# Side-chain changes in a nanobody directed at an Asp23/Gls24 family protein

The target was an Asp23/Gls24 family envelope stress response protein from *Mogibacterium*.

Target sequence: MSKSKDFKEKNTIEDSVIAGYAAQETMKLPGVIRMAPGIAESFSRNILGRITETQGVHVNDEDGKVTVDIHIIAAYGVNIPQLSYDIQNRVKKIIEKETGISVEAVNICIEGVEKSR

Starting nanobody, numbered sequentially along the chain: EVQLVESGGRLVRTGGSLRLSCAASGFTVSSLDMGWFRQAPGKEREVVAAIFAGGGDTWHADFVKGRFTISRDNAKNTVYLQMNSLKPEDTAVYYCAAKETFRGGSKYSQRYWGQGTQVTVSS

All structures and binding outcomes described here came from computational prediction and were not measured.

## 1. A97->R

The prediction for A97->R was a large loss in affinity relative to the starting design, which remained the baseline. A97, at the base of CDR3, only grazed target F43. The mutant could not be placed reliably on the target, perhaps because a long, charged side chain did not fit beside that hydrophobic ring.

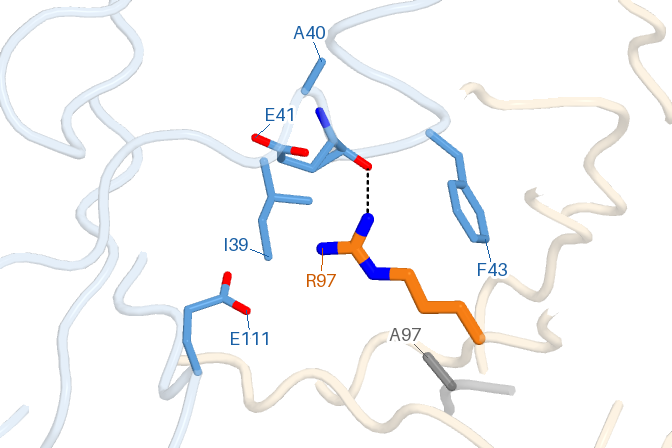
A97->R, with the old side chain in gray, the new one in orange and target residues, including A40 and F43, in blue. The close-ups each come from a single predicted structure, whose polar contacts are dashed; a bond that most other predictions lack is treated as absent in the text.

## 2. W59->P + S106->Y

The W59->P + S106->Y mutant was predicted to bind worse than the baseline and was set aside. In CDR2, W59 had rested against target I47, while S106 in CDR3 had hydrogen-bonded to the target backbone at P81 and Y85. No dependable complex emerged. Proline may have distorted its strand, or tyrosine may have crowded the target helix.

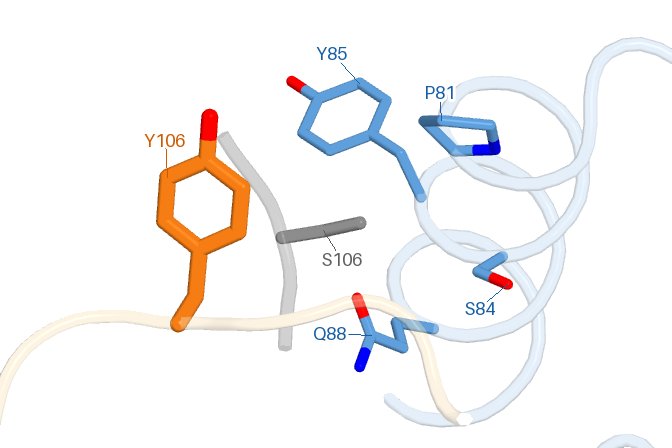
S106->Y superimposed on the baseline pose, near target P81, Y85 and Q88.

## 3. Q110->Y

With Q110->Y, predicted binding strength fell sharply, and the baseline stood. Binder Q110 had lain against target I110, between two CDR3 residues that paired with the backbone of a target strand. The mutant's placement was uncertain, but a rigid aromatic ring may have been too bulky to allow that pairing.

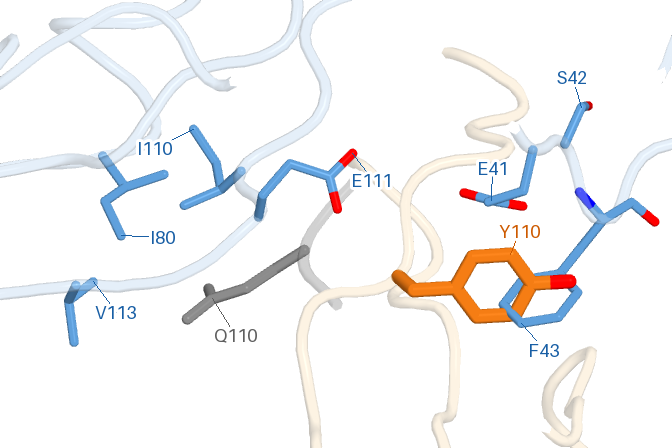
Q110->Y overlaid on the baseline pose, with target I80, I110 and V113.

## 4. F52->Y + W59->D

The computed result of F52->Y + W59->D was a gain in affinity, and this CDR2 mutant became the baseline. F52 had touched only target F43, whereas Y52 also reached target S44 and R45 and hydrogen-bonded to the S44 backbone. D59 exchanged the tryptophan's contact with target I47 for one with L48 and a hydrogen bond to the N46 backbone.

Binder S106 lost its bond to target Y85. Polar groups able to engage the exposed backbone of the target loop plausibly outweighed that loss, although neither change was tested alone.

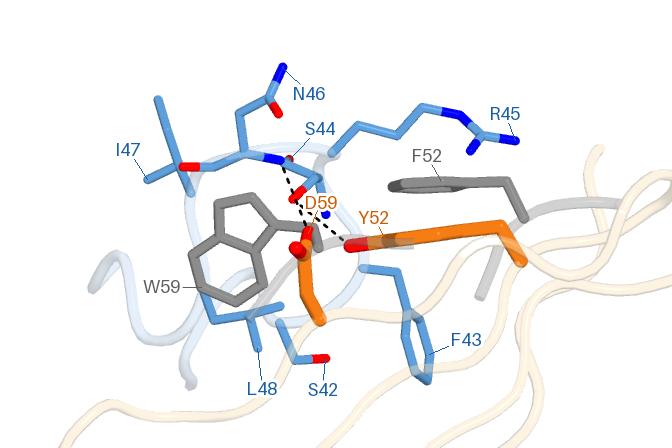
F52->Y + W59->D beside the target segment from S42 to L48.

## 5. M34->L + Y108->I

The M34->L + Y108->I mutant was expected to bind far worse than the new baseline and was dropped. M34 in CDR1 had scarcely reached target F43, but Y108 in CDR3 had nestled among target I80, P81, S84 and I108. No credible binding mode was found. Losing the ring was a likely cause, though an effect of leucine on the nanobody core could not be excluded.

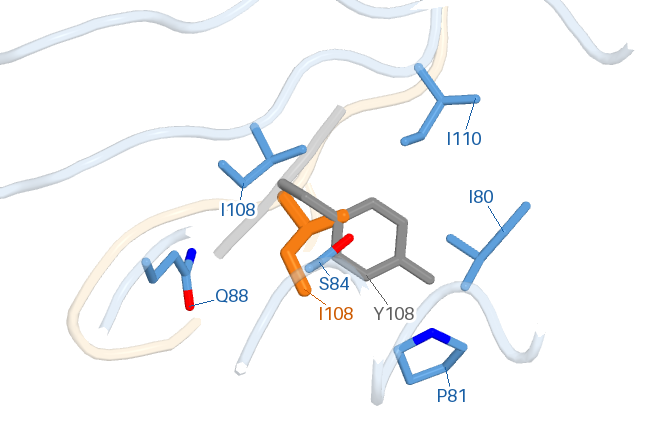
Y108->I with target I80, P81, S84 and I108.

## 6. D59->I

For D59->I, modelled binding weakened greatly, so aspartate was retained. D59 had contacted target L48 and bonded to the backbone of N46, a bond that an isoleucine side chain cannot make. The mutant had no well-defined pose, suggesting that this polar contact helped to position CDR2, at least in this baseline.

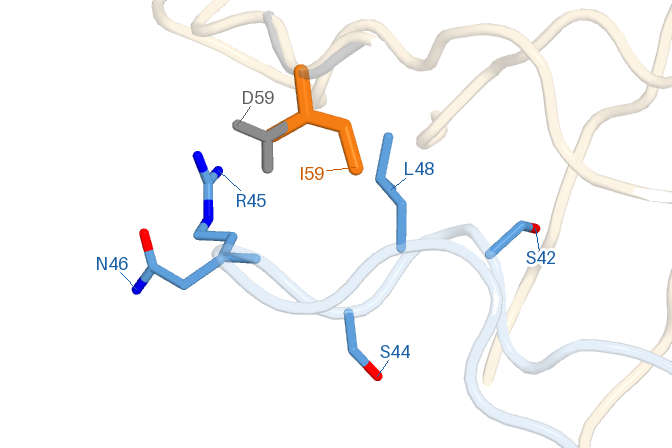
D59->I placed on the baseline pose, near target R45, N46 and L48.

## 7. Y108->S

Y108->S gave a large predicted loss in affinity and was not kept. Tyrosine had bridged target I80, P81 and S84 on a helix and target I108 on a strand, whereas the serine mutant found no reliable position. This single change isolated the importance of binder Y108, whose broad ring probably filled a space that serine left empty.

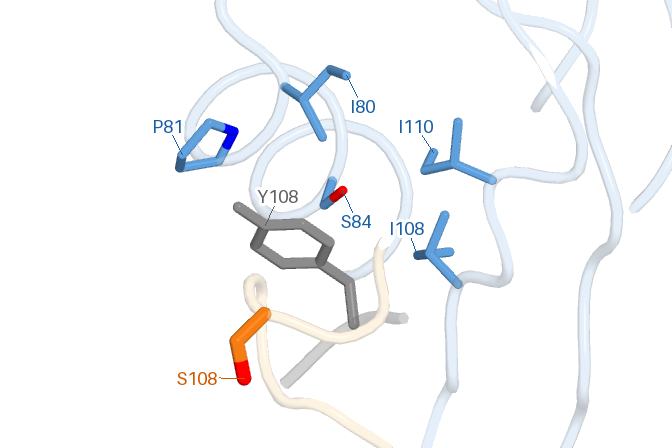
Binder Y108->S superimposed on the baseline pose, among target I80, P81, S84 and I108.

## 8. Y52->F + R111->H

The Y52->F + R111->H mutant was computed to bind much more weakly, leaving the baseline in place. Phenylalanine lacked the hydroxyl with which Y52 had bonded to target S44. Histidine, shorter than arginine and mostly neutral, was unlikely to preserve the salt bridge from R111 in CDR3 to target E111. Without a trustworthy pose, the loss could not be assigned to either change.

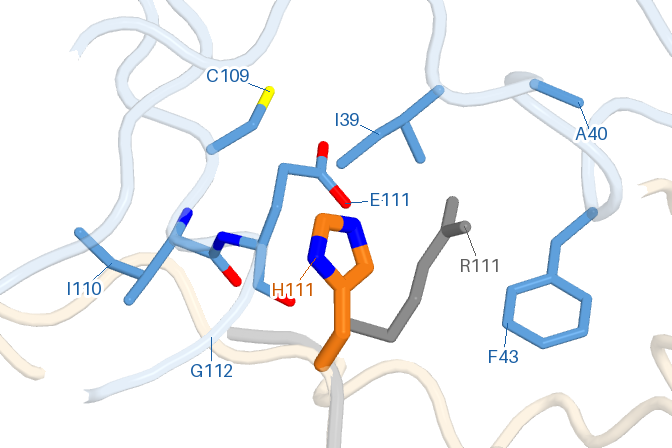
R111->H overlaid on the baseline pose, beside target C109, I110 and E111.

## 9. G35->A + D59->F

For G35->A + D59->F, predicted binding strength dropped steeply, and both changes were discarded. G35 in CDR1 had lain at the edge of contact with target F43, where even an added methyl group might have been obstructive. Phenylalanine also could not reproduce the bond from D59 to target N46. The complex was too uncertain to distinguish these explanations.

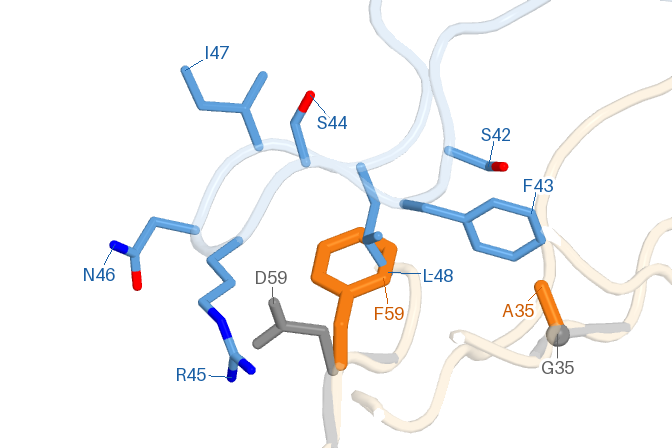
G35->A + D59->F placed on the baseline pose, with target F43, N46 and L48.

## 10. D33->I + Q110->Y

The prediction for D33->I + Q110->Y was a large loss in affinity, so the baseline was unchanged. D33 in CDR1 had contacted target F43, and binder Q110 had contacted target I110. As in mutant 3, tyrosine at position 110 came with an unresolved binding mode. It may have sufficed to cause the loss, leaving the effect of D33->I unknown.

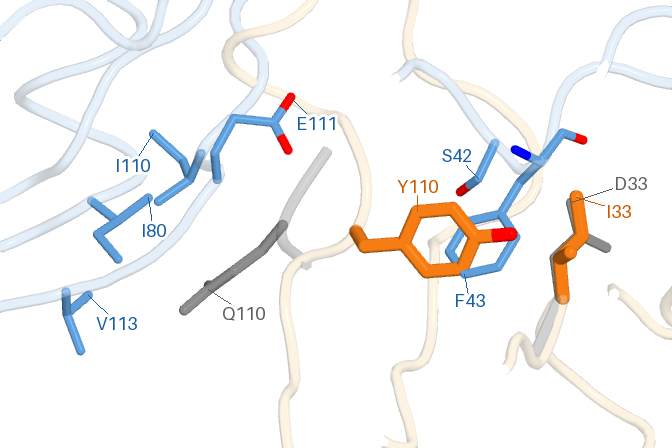
D33->I + Q110->Y superimposed on the baseline pose, near target F43, I80 and I110.

## 11. Y52->F + A98->V

The Y52->F + A98->V mutant was predicted to bind about as well as the baseline and was not adopted. Y52 had engaged target F43, S44 and R45, while A98 in CDR3 had merely brushed F43. Neither replacement held a consistent contact, so the contacts did not explain the outcome. The result did suggest that the Y52 hydroxyl was dispensable in some settings.

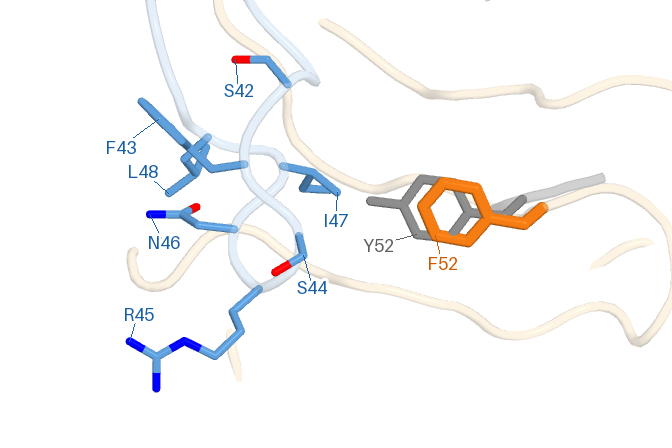
Y52->F alongside target F43, S44 and R45.

## 12. Q110->I

With Q110->I, computed binding strength grew, and the mutant became the baseline. The isoleucine kept the contact with target I110 and added one with target I80. Binder S109 and R111 also came to rest against target C109, and binder E44 against target G38. A compact, branched hydrocarbon probably suited the two target isoleucines better than either polar glutamine or bulky tyrosine.

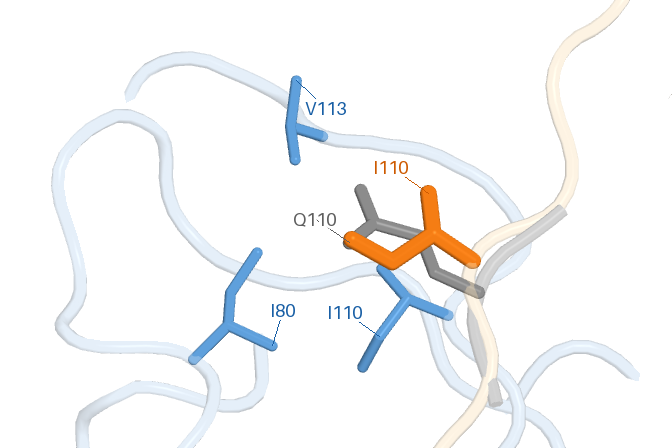
Binder Q110->I with target I80, I110 and V113.

## 13. D33->G + R111->Y

The modelled effect of D33->G + R111->Y was a loss in affinity, and the pair was rejected. Y111 kept the backbone pairing with target I110, gained contacts with target A40 and F43, and hydrogen-bonded to the A40 backbone. However, the salt bridge to target E111 disappeared, G33 retained little of the aspartate's contact with F43, and binder E44 parted from target G38. These losses apparently outweighed the gains, but their individual costs were not separable.

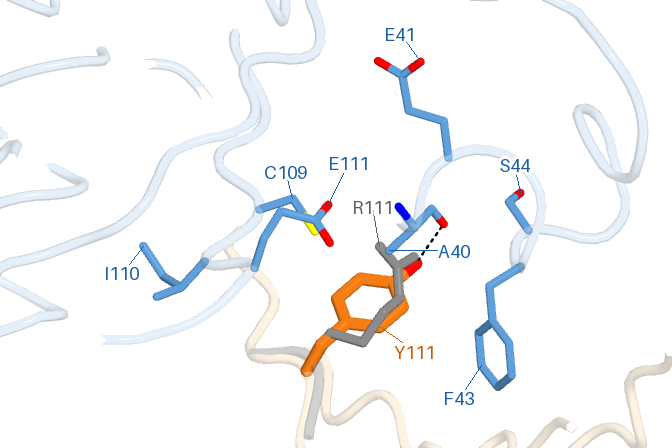
R111->Y near target A40, F43, C109 and E111.

## 14. S106->D

The S106->D mutant was predicted to bind better and was carried forward as the baseline. Serine had touched target Y85 and hydrogen-bonded to Q88. Aspartate instead formed a salt bridge with target K92, bonded to the V106 backbone and lay against Q88, A105 and V106.

Next to it, binder K107 gained a contact with target N107 and a backbone bond with target I108, although binder R111 lost its contact with C109. The negative charge may have anchored this end of CDR3 and so extended the strand pairing.

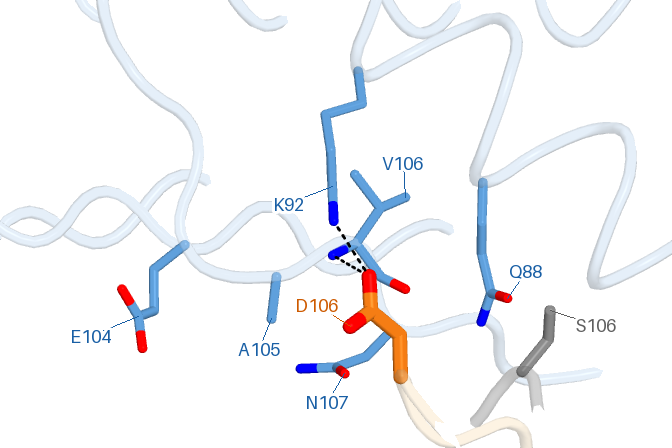
S106->D, with the previous binder overlaid on the new pose, near target Q88, K92 and V106.

## 15. D59->F

For D59->F, predicted binding strength stayed about level, and the baseline kept aspartate. By this stage D59 only skirted target S44 and I47, and F59 was similarly peripheral to S42 and F43. Target R45 lost its contact with binder Y52 and its salt bridge with binder D57, at no evident cost. Position 59 seemed to matter less than in mutant 6, perhaps because CDR3 now carried more of the interface.

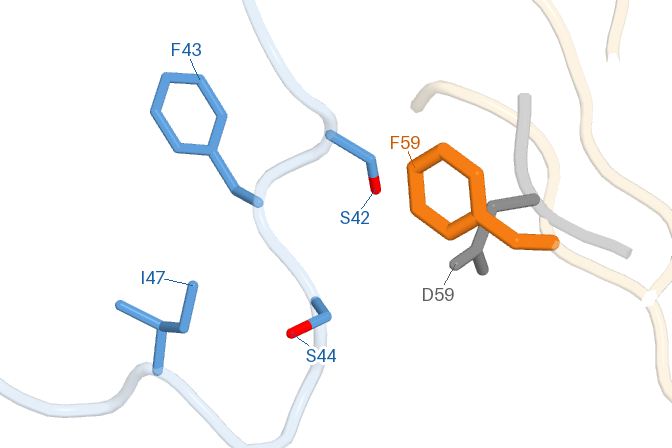
D59->F with target S42, F43, S44 and I47.

## 16. D106->G + S109->V

D106->G + S109->V produced a predicted loss in affinity and was not retained. Glycine gave up the salt bridge to target K92 and the bond to V106, leaving only a marginal contact with Q88. V109 preserved the backbone bonds to target I108 and I110 and also touched C109.

Elsewhere, binder R45, R111 and W113 gained interactions, while Y52, D57 and K107 lost some. Removal of the aspartate was the likelier cause given mutant 14, though valine was not tested alone.

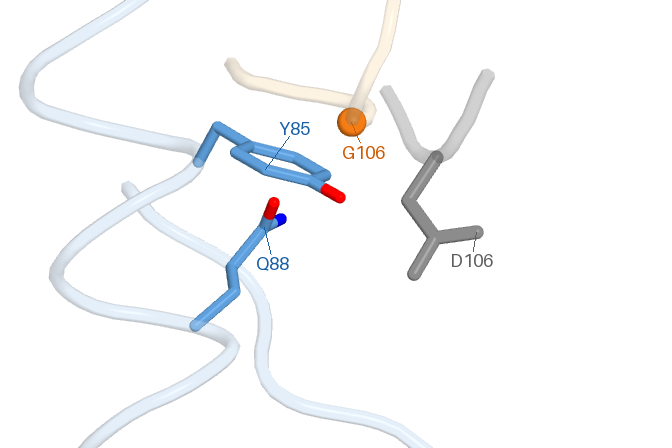
D106->G, with the baseline binder overlaid on the mutant pose, beside target Y85 and Q88.

## 17. A50->Y + R111->I

The A50->Y + R111->I mutant was expected to bind more tightly and replaced the baseline. In CDR2, A50 had touched only target F43, whereas Y50 also lay against S42 and bonded to its backbone. I111 gave up the salt bridge to target E111 but kept the backbone pairing with target I110, and it contacted A40, F43, C109 and E111.

Binder F37 gained a contact with target I39, and Y52 lost its contact with F43. Fuller burial of the surface around F43 may have compensated for the missing charge, but the gain could be credited only to the pair.

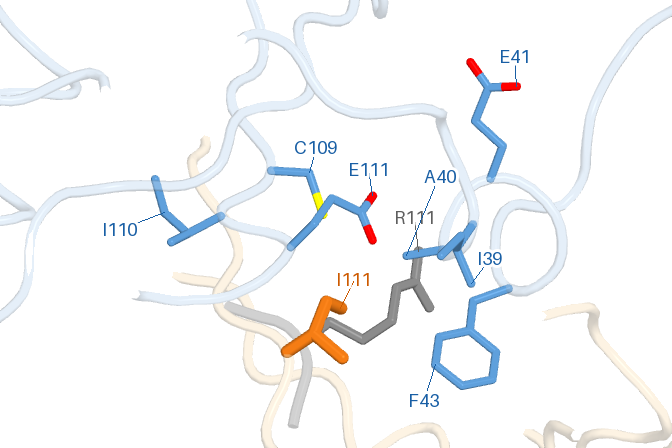
R111->I among target A40, F43, C109 and E111.

## The final design and the preferences of the target

Mutant 17 ranked highest overall, with predicted binding far better than that of the starting design. It carried A50->Y + F52->Y + W59->D + S106->D + Q110->I + R111->I.

Final sequence: EVQLVESGGRLVRTGGSLRLSCAASGFTVSSLDMGWFRQAPGKEREVVAYIYAGGGDTDHADFVKGRFTISRDNAKNTVYLQMNSLKPEDTAVYYCAAKETFRGGDKYSIIYWGQGTQVTVSS

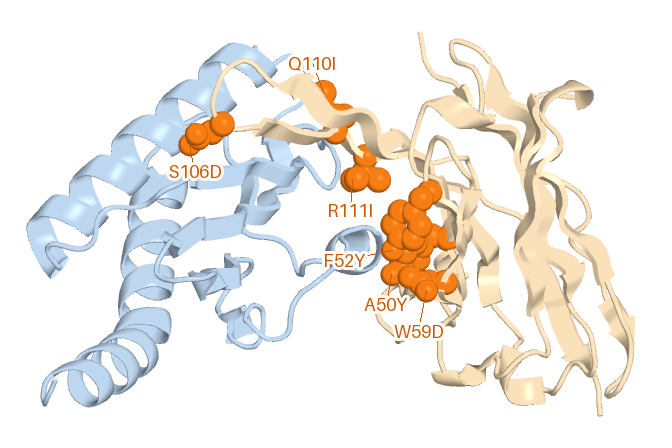
The final complex, with the target in pale blue, the binder in pale orange and side chains that differ from the start as orange spheres.

The predictions favored a CDR3 whose backbone, at positions 107, 109 and 111, paired with the target strand at I108 and I110. Among its side chains, they preferred an aspartate at 106 facing target K92, a tyrosine at 108 between helix and strand, and a compact hydrophobic residue at 110 against target I80 and I110.

A second patch centered on target I39, S42 and F43, which binder F37, R45, V47, K99 and W113 helped to enclose. Here the predictions favored tyrosine at 50 together with isoleucine at 111. Nearby, binder Y52 and D57 held target R45, while the value of aspartate at 59 depended on the rest of the design.

The clearest changes to avoid were arginine at 97, serine at 108, tyrosine at 110 and, while D59 bonded to the target loop, isoleucine at 59. Other unfavorable changes, including glycine at 106, isoleucine at 108 and histidine or tyrosine at 111, appeared only in pairs, so the case against each was weaker.